Designing a minibinder against a DJ-1/PfpI family protein

A tryptophan on a surface loop is the most distinctive residue of this site, which spans several loops and helices of a DJ-1/PfpI family protein from Actinomycetes. The binder was an 88-residue miniprotein that met it with two helices. All structures and binding outcomes here were computed, and none was observed in an experiment.

Target: MTVDHDSGSSGDTPLKRRAVLGGAIGAAGAAALGWSGYELLHKPENPTTAHVSEGTPLPSPFDGRKLEIAILVAPGYWPVDIVSAYTAFGMIPGVNPHLVWKNTDEVIGVPTFPTRPTTSYEDCPRDLDVLYAGATASTNFEDAQTLEFLADRGARARWIAGSCTGPLLLGAAGLFKGYRATANFQAAHLLPYVGAIHSPGNVVEDRNRITAGPATGGFEIAVRLIQAIYGDEAARETILQAEYAPTPLFDVGTPALAGPELTARTKARTAPMIASLQEVMKRVATRLQVS

Starting binder: MKYRNLSEEELSELFVEKMAEVHQIYADMRARLAAGLDDEDRAELQALEDELQAKGARAESAMYQAVGDSERRARVLEYIDDLIEEFR

Predicted structure:
Amino acid sequence: MTVDHDSGSSGDTPLKRRAVLGGAIGAAGAAALGWSGYELLHKPENPTTAHVSEGTPLPSPFDGRKLEIAILVAPGYWPVDIVSAYTAFGMIPGVNPHLVWKNTDEVIGVPTFPTRPTTSYEDCPRDLDVLYAGATASTNFEDAQTLEFLADRGARARWIAGSCTGPLLLGAAGLFKGYRATANFQAAHLLPYVGAIHSPGNVVEDRNRITAGPATGGFEIAVRLIQAIYGDEAARETILQAEYAPTPLFDVGTPALAGPELTARTKARTAPMIASLQEVMKRVATRLQVS
Amino acid sequence: MKYRNLSEEELSELFVEKMAEVHQIYADMRARLAAGLDDEDRAELQALEDELQAKGARAESAMYQAVGDSERRARVLEYIDDLIEEFR
């Protein structure tokens, strides 16, 4: 690696000629040899697939079976919760998640993000591979149609997943009684109201429930489920396709990293919304008969 | 402005109280739907419930966006008052 014009500053960017030279030799060699020579160069000296597992191969994602995935799009949804999961699953050929709501009329997310659901509750497949919810407004948490849809589909879904405050909504439908879970750090203390056991970690998996606190955790959930359904290689390819290697500008992405002052200030700005949600969750606990 | 001169704490307490009223109106609609209605009356009440659900979500989003701006928070509380009056 060659250091550039950064000679007078933090120029810790070592690089260069060696890496470039290696690449150039490889590329030039392959081109010069043509088809026959190319095959000769790659034969037996490169057994990169020799370490295949002995286990029964997972079903191919391309054998004609398509995943049935439902992602709830309710009023006040947070776009990152939806698009993180949607995009990751959509990288698998032939997978097109359902964006579900009561009907297909436009739904407005935070702050004013419009999305048209693709599938009504009525038209949503009865048997789902994944039922997913992210954060939505508190007015959804006692909506009978939505709770009935989530409870019905969740009773049969292969996986039940949620990010941010989505685990609380799924829990309001009765899907997290006795399960370990997490949620957005500002609201995770409300998980006991739905009979869930709040557990540490950005992503928490318990049996067929998987939850994440960060709104961006929907991508991590989806990749884990891609791994469970299609295997490690599909998950690795999804991560690389998204170039998922975050480099946060400041190291403050959790309360532990942020420290008590920034954490308290962040919580104070949203406290009225969380207090309002807590009143809803108290009523939910009563309905669910959670002590 | 109706909520002029209130502290940030007072505005927050009012938001919680007013959203509780919105949720009560919502609960009353659910009770009426559960009590049984003919198809036309049920469809009409369901549409009103859906409208309140969406407008309540808008109020929450607006309050979140108004954090640190007492005048905007006061306007959000007035919007919520309008919701309560419209759907009560």
């Amino acid at each position: 690696m060659t250091v550039d014009h950064d000679s007078g500053s933090s120029g810790d960017t070592p690089l260069k000629r060696r890496a470039v030279l290696g690449g150039a030799i490889g590329a030039a060699g392959a081109a010069a040899l043509g088809w026959s020579g190319y095959e000769l160069l790659h034969k037996p000296e490169n057994p990169t697939t020799a370490h295949v597992s002995e286990g029964t191969p997972l079903p191919s994602p391309f054998d004609g079976r398509k995943l049935e995935i439902a992602i709830l799009v309710a009023p006040g949804y947070w776009p990152v919760d939806i698009v993180s999961a949607y995009t990751a699953f959509g990288m698998i050929p032939g997978v097109n998640p359902h964006l579900v709501w009561k009907n297909t009329d436009e739904v407005i997310g935070v702050p004013t993000f419009p999305t048209r659901p693709t599938t009504s509750y009525e038209d949503c497949p009865r048997d789902l591979d994944v039922l997913y919810a992210g954060a939505t407004a508190s007015t959804n948490f006692e909506d009978a149609q939505t709770l009935e849809f989530l409870a019905d589909r969740g009773a049969r879904a292969r996986w039940i997943a949620g990010s941010c405050t989505g685990p609380l909504l799924l829990g309001a439908a009765g899907l997290f009684k006795g399960y370990r879970a997490t949620a957005n750090f500002q609201a995770a203390h409300l998980l006991p109201y739905v009979g869930a056991i709040h557990s540490p970690g950005n992503v928490v998996e318990d049996r067929n429930r998987i939850t994440a606190g960060p709104a961006t955790g929907g991508f991590e959930i989806a990749v884990r489920l891609i791994q469970a359904i299609y295997g490690d290689e599909a998950a690795r390819e999804t991560i690389l396709q998204a170039e998922y290697a975050p480099t946060p500008l400041f190291d403050v992405g959790t309360p532990a990293l942020a420290g008590p002052e920034l954490t308290a200030r962040t919580k104070a700005r949203t406290a009225p919304m969380i207090a309002s949600l807590q009143e809803v969750m108290k009523r939910v606990a009563t309905r669910l008969q959670v002590s | 402005m109706k909520y002029r001169n209130l502290s940030e704490e007072e505005l927050s307490e009012l938001f919680v109280e007013k959203m509780a009223e919105v949720h009560q109106i919502y609960a009353d609609m659910r009770a009426r739907l559960a009590a049984g209605l003919d198809d036309e009356d049920r469809a009409e009440l369901q549409a009103l419930e859906d409208e309140l659900q969406a407008k309540g979500a808008r109020a929450e989003s607006a309050m979140y966006q108004a954090v640190g701006d007492s005048e905007r928070r006061a306007r959000v509380l007035e919007y919520i008052d309008d919701l309560i009056e419209e759907f009560r």

Substitutions always refer to the binder, and each step was built on the best design so far and compared with it.

1. The first step was F15Y/H23V, both in helix 1. Phe15 lay against target Pro272 and Met273, while His23 hydrogen-bonded to target Ser138 and touched Thr139 and Val280. The variant was predicted to perform worse and was set aside. Tyr15 kept the old contacts, but Val23 only grazed target Glu142 and Arg283. Losing the histidine's reach and hydrogen bond was a plausible cause, though neither substitution was tested alone.

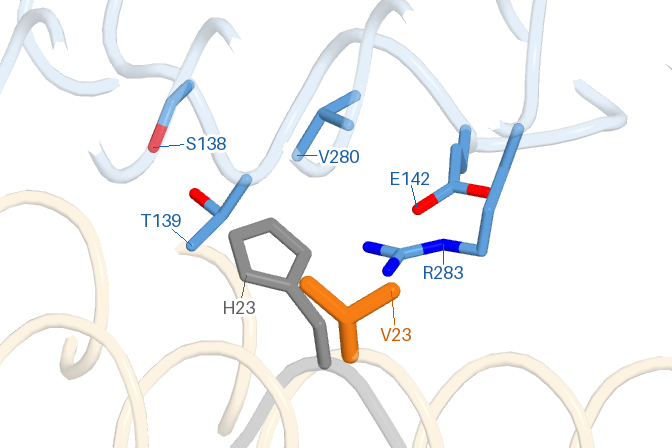
H23V near target Ser138, Thr139 and Val280, with the old side chain gray, the new one orange and target residues blue. Only one of the repeated predictions is pictured each time, with dashes for its possible hydrogen bonds; the text follows the consensus of the predictions, so the two can differ.

2. M63F changed a helix 2 methionine that rested on target Met273. Its computed effect on binding was about nil, and Met63 stayed. The phenylalanine touched target Pro272 instead and the binder shifted, apparently trading one nonpolar contact for another.

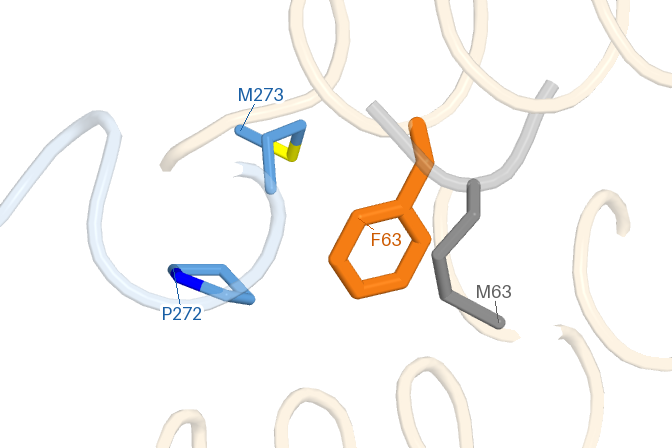
M63F beside target Pro272 and Met273.

3. Next came E49Y, which replaced a helix 2 glutamate lying close to the like-charged target Asp143. It improved predicted binding and was carried forward. Tyr49 leaned against Asp143, and binder Gln53 gained a hydrogen bond to that aspartate. Swapping charge repulsion for a neutral contact probably explained the gain.

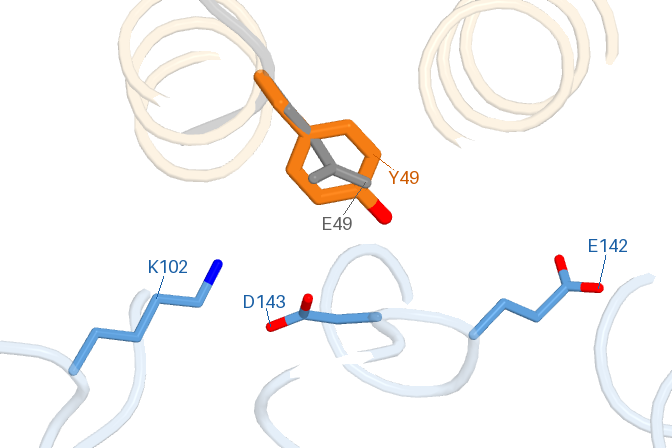
E49Y with target Lys102, Glu142 and Asp143.

4. Y64F removed the hydroxyl from a helix 2 tyrosine nestled among target Trp78, Arg269, Thr270 and Met273. Predicted affinity came out even, so the substitution was not adopted at this step. Phe64 touched the same residues, suggesting that the hydroxyl added little.

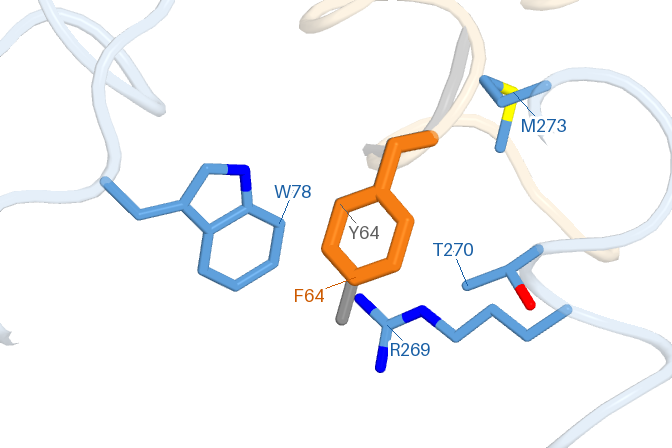
Y64F among target Trp78, Arg269, Thr270 and Met273.

5. Q53N/E60L altered two polar residues of helix 2. Gln53 touched target Trp101 and hydrogen-bonded to Lys102, Asn140, Asp143 and, through backbone, Thr139. Glu60 lay against target Ala137 and bonded to both the side chain and backbone of Ser138. The pair was dropped, with far worse predicted binding. The shorter Asn53 bonded only to Thr139 and Asn140, Leu60 kept just the Ala137 contact, and binder His23 also let go of Ser138. Thinning this polar network was the likely cost.

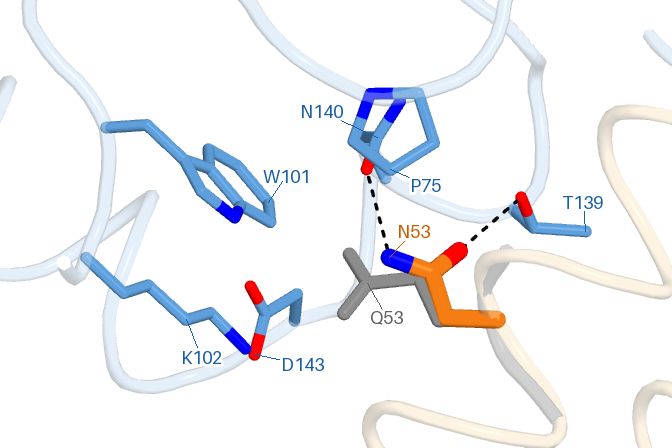
Q53N with target Trp101, Lys102, Thr139, Asn140 and Asp143.

6. D50P/E60Q replaced Asp50, which formed a salt bridge with target Lys102, and Glu60, the partner of target Ser138. The model had this variant performing far worse, and it was discarded. Gln60 preserved the Ser138 hydrogen bonds, while Pro50 hardly reached Lys102. The missing salt bridge, a proline straining helix 2, or the lost charge at position 60 could each have contributed.

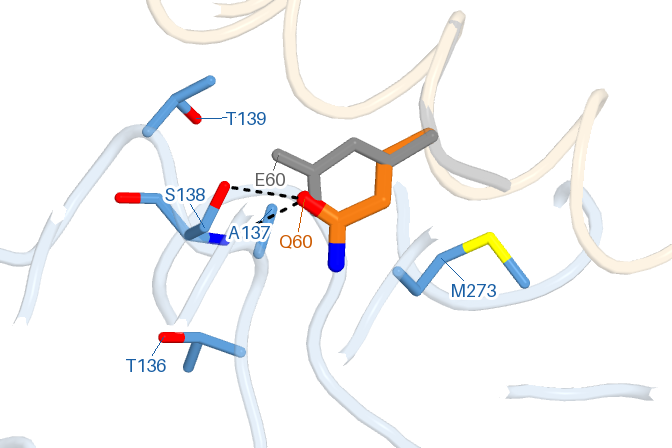
E60Q near target Ala137, Ser138 and Met273.

7. Q53T changed only the glutamine that reached target Trp101, Lys102, Thr139, Asn140 and Asp143. The predicted effect was unfavorable, so Gln53 remained. Threonine merely brushed Thr139. It is polar too, but was probably too short to reach the glutamine's partners.

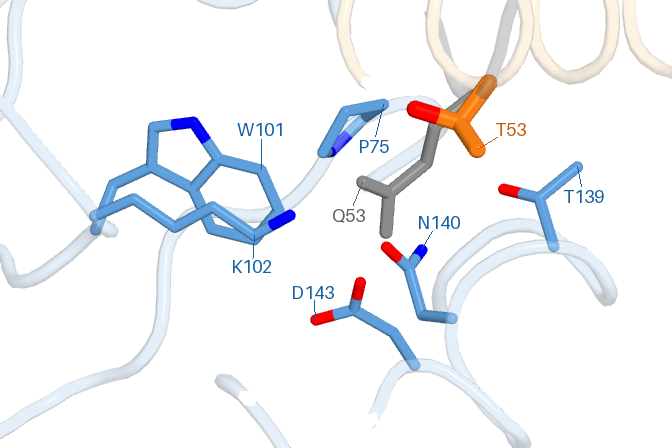
Q53T with target Trp101, Lys102, Thr139, Asn140 and Asp143.

8. Then there was E60R, a charge reversal at the residue bonded to target Ser138. It greatly worsened predicted binding and was not kept. No reliable bound arrangement emerged, so new contacts could not be read. Arginine is longer and donates hydrogen bonds where glutamate accepts them, which presumably suited this spot poorly.

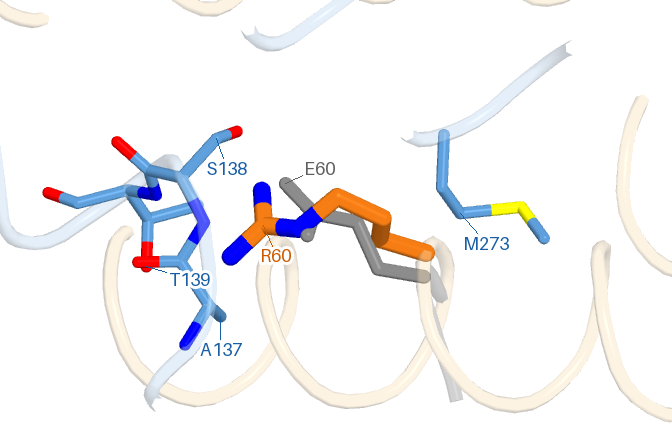
E60R laid onto the earlier design's pose, near target Ala137, Ser138 and Thr139.

9. E60G removed that same side chain from its place against target Ala137 and Ser138. Predicted affinity came out far behind, and Glu60 stayed. Again the model could not place the binder with confidence. This suggested that arginine's bulk and charge were not the whole story, and that the glutamate's own contacts mattered, although glycine can also weaken a helix.

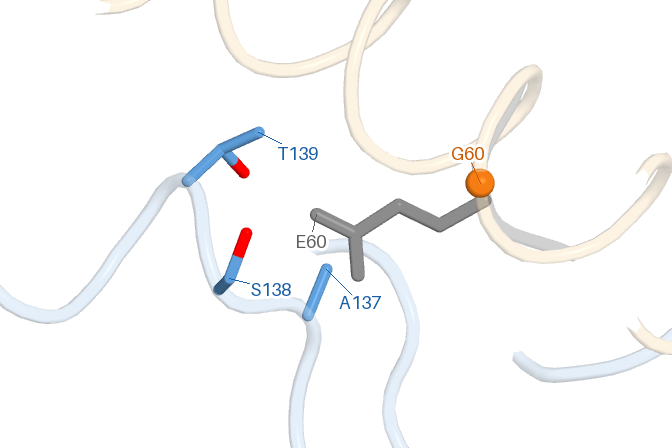
E60G laid onto the earlier design's pose, near target Ala137, Ser138 and Thr139.

10. Q53D/E60L replaced the glutamine bonded to target Lys102, Asn140 and Asp143, together with the glutamate bonded to Ser138. This one was dropped, as modelled binding was far worse. It gave no trustworthy complex. Leucine cannot make side-chain hydrogen bonds, and aspartate would bring negative charge near Asp143, so both may have hurt.

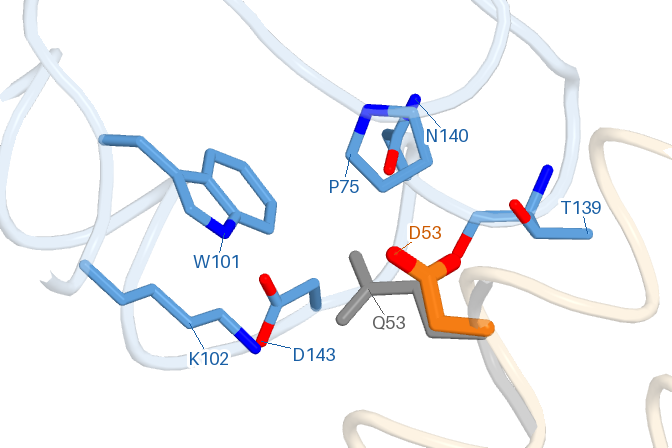
Q53D laid onto the earlier design's pose, near target Lys102, Thr139, Asn140 and Asp143.

11. Q53D/V67Q paired the same change at Gln53 with one at Val67, a loop residue touching target Arg269. The variant was predicted to perform worse and was left behind. Gln67 still touched Arg269, but Asp53 held only a hydrogen bond to target Thr139, in keeping with the other short side chains tried there. The milder loss than in step 10 hinted again at the value of Glu60.

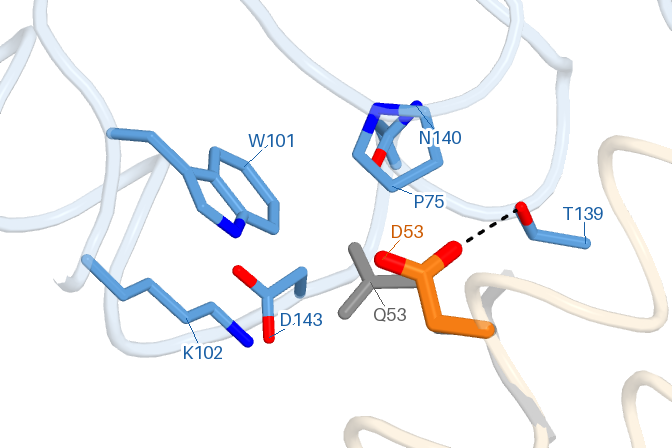
Q53D with target Lys102, Thr139, Asn140 and Asp143.

12. Y49H/Q53F changed Tyr49, which lay against target Asp143, and Gln53, with its polar contacts next door. The computed effect was strongly unfavorable, and neither was kept. His49 scarcely met Asp143. Phe53 touched target Pro75, Trp101, Thr139, Asn140 and Asp143 but made no hydrogen bonds. The binder shifted, and its Arg30 lost a salt bridge to target Glu142. Filling the space seemed a poor substitute for matching its polarity, though the two changes could not be separated.

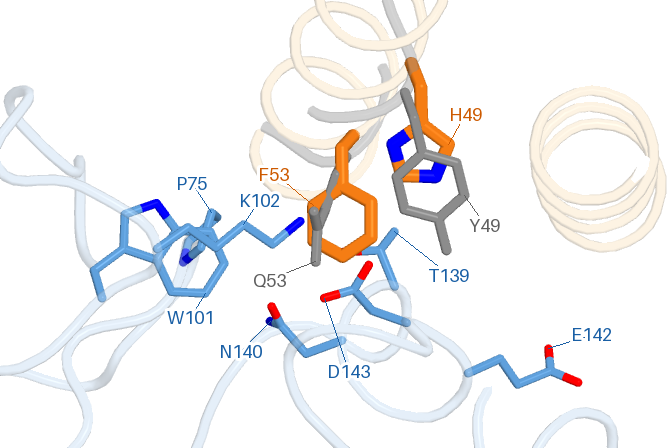
Q53F and Y49H near target Trp101, Thr139, Asn140 and Asp143.

13. Next was Y64L, at the tyrosine contacting target Trp78, Arg269, Thr270 and Met273. It left predicted binding about the same and was not adopted. Leucine kept only Trp78 and Met273, so covering that nonpolar pair appeared to be enough, with or without a ring.

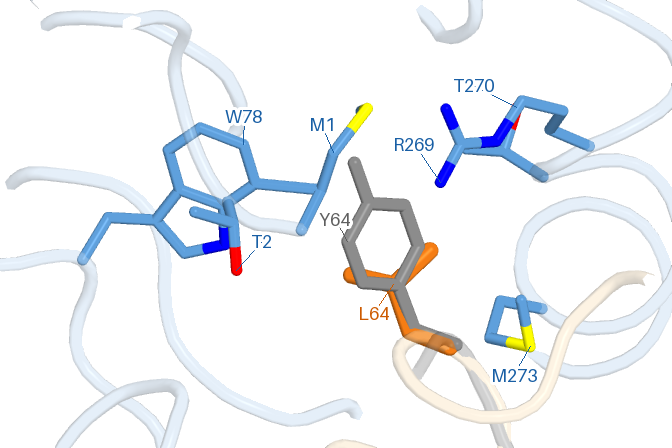
Y64L with target Trp78, Arg269, Thr270 and Met273.

14. A57I enlarged a helix 2 alanine that sat against target Pro75. Predicted affinity fell far behind, and Ala57 stayed. Isoleucine added contacts with target Gly76 and Ala137, but the binder lost its links from Arg30 to Glu142, Gln46 to Gln145 and Tyr49 to Asp143. The branched side chain probably acted as a wedge in a tight spot.

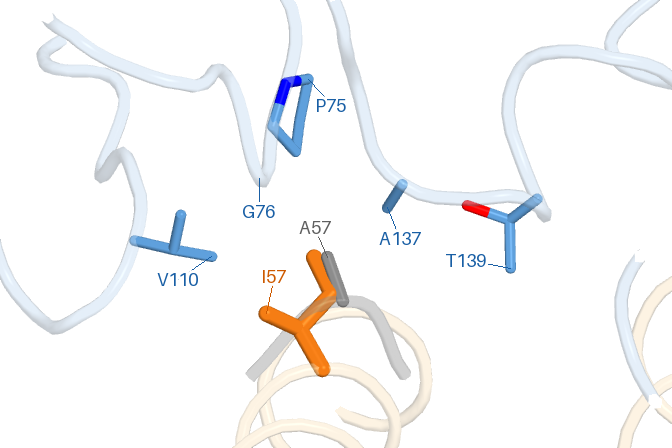
A57I near target Pro75, Gly76 and Ala137.

15. S12F/D50Y replaced Ser12, which touched target Pro272 from helix 1, and Asp50, the partner of target Lys102. The pair was dropped for far worse predicted binding. Phe12 spread across target Ala271, Pro272 and Ala275, while Tyr50 lay against Lys102 and bonded to Gln145. The salt bridges to both Lys102 and Glu142 disappeared, which may have outweighed the added surface. Neither substitution could be singled out.

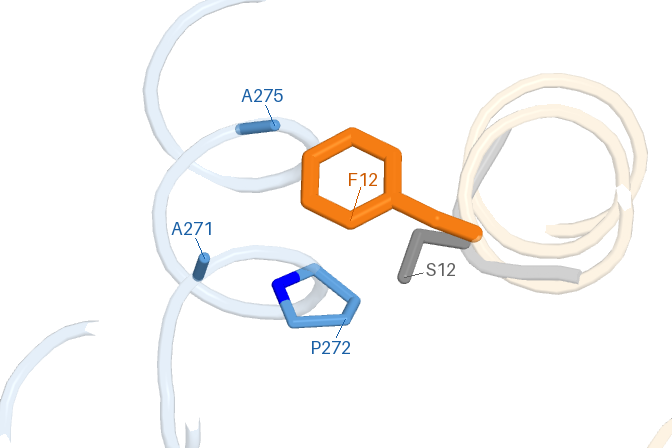
S12F near target Ala271, Pro272 and Ala275, with the old binder laid onto the new pose.

16. Y26L/Y64F changed Tyr26, which rested on target Thr139 from helix 1, and Tyr64, in the patch around target Trp78 and Met273. The variant was predicted to perform better, and both substitutions were carried forward. Leu26 and Phe64 kept the old contacts, binder His23 regained Thr139, and binder Ala54 reached target Pro75, although Gln53 lost its bond to Asp143. Since Y64F alone had been neutral, Y26L was the likelier source, perhaps because a smaller side chain let the helices settle closer. It was never tested alone.

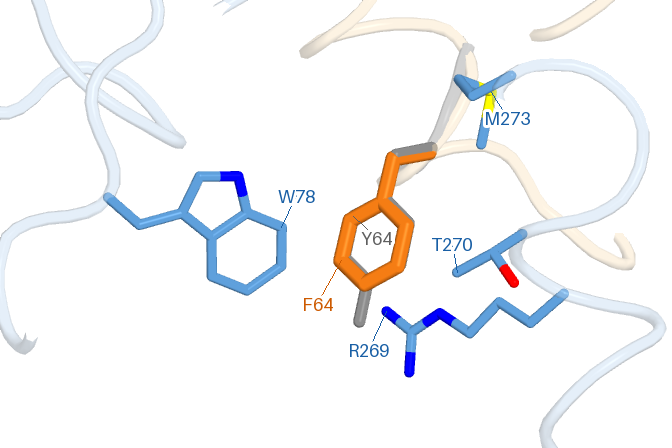
Y64F with target Trp78, Arg269, Thr270 and Met273.

17. F15W/E60N replaced Phe15, against target Pro272 and Met273, and Glu60, bonded to target Ser138. The predicted effect was strongly unfavorable, and the pair was discarded. The model found no convincing way to dock it. Asparagine may have been too short for Ser138, or tryptophan too large for its place.

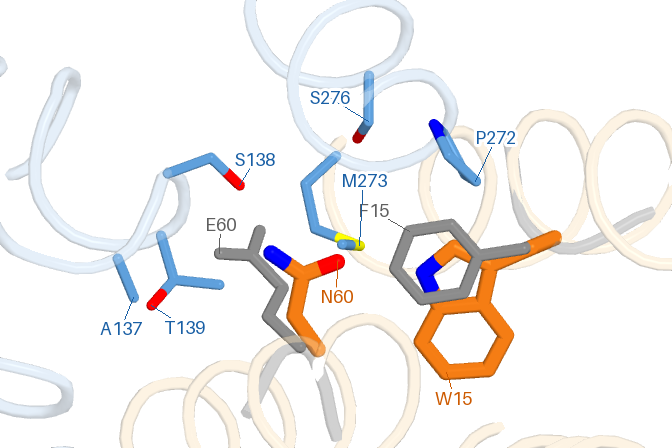
E60N and F15W laid onto the earlier design's pose, near target Ser138, Pro272 and Met273.

The best design overall came from step 16 and carried Y26L/E49Y/Y64F. It was predicted to bind far better than the starting design, with a confidently modelled interface.

Final binder: MKYRNLSEEELSELFVEKMAEVHQILADMRARLAAGLDDEDRAELQALYDELQAKGARAESAMFQAVGDSERRARVLEYIDDLIEEFR

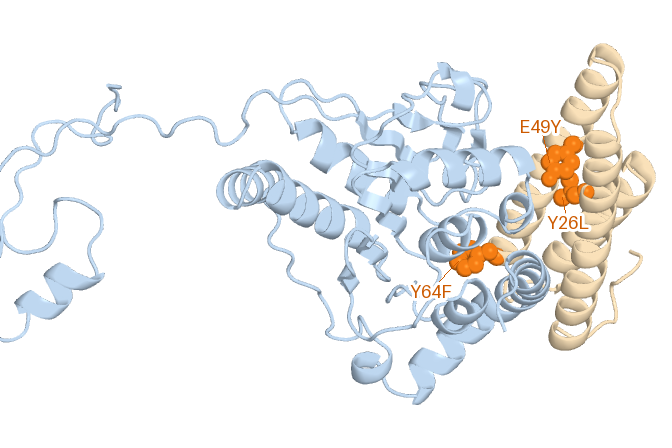
The final complex, with the target pale blue, the binder pale orange and the side chains that differ from the start as orange spheres.

The predictions favored a binder that satisfies the target's polar stretch from Ser138 to Gln145. That meant glutamate at binder position 60 for Ser138, and glutamine at 53, long enough to reach Lys102 and Asn140. Every variant that replaced either did worse. His23 on Ser138 and the salt bridges from Asp50 to Lys102 and Arg30 to Glu142 also looked worth keeping, though that evidence came from combined or indirect changes.

Around this core, the predictions favored neutral tyrosine at 49 beside target Asp143, small alanine at 57 against Pro75, and probably leucine at 26 on Thr139. The patch around target Trp78, Pro272 and Met273 was more forgiving, accepting tyrosine, phenylalanine or leucine at 64 and methionine or phenylalanine at 63. They argued against negative charge next to Asp143, extra bulk at 57, and giving up hydrogen bonds or salt bridges for more nonpolar contact.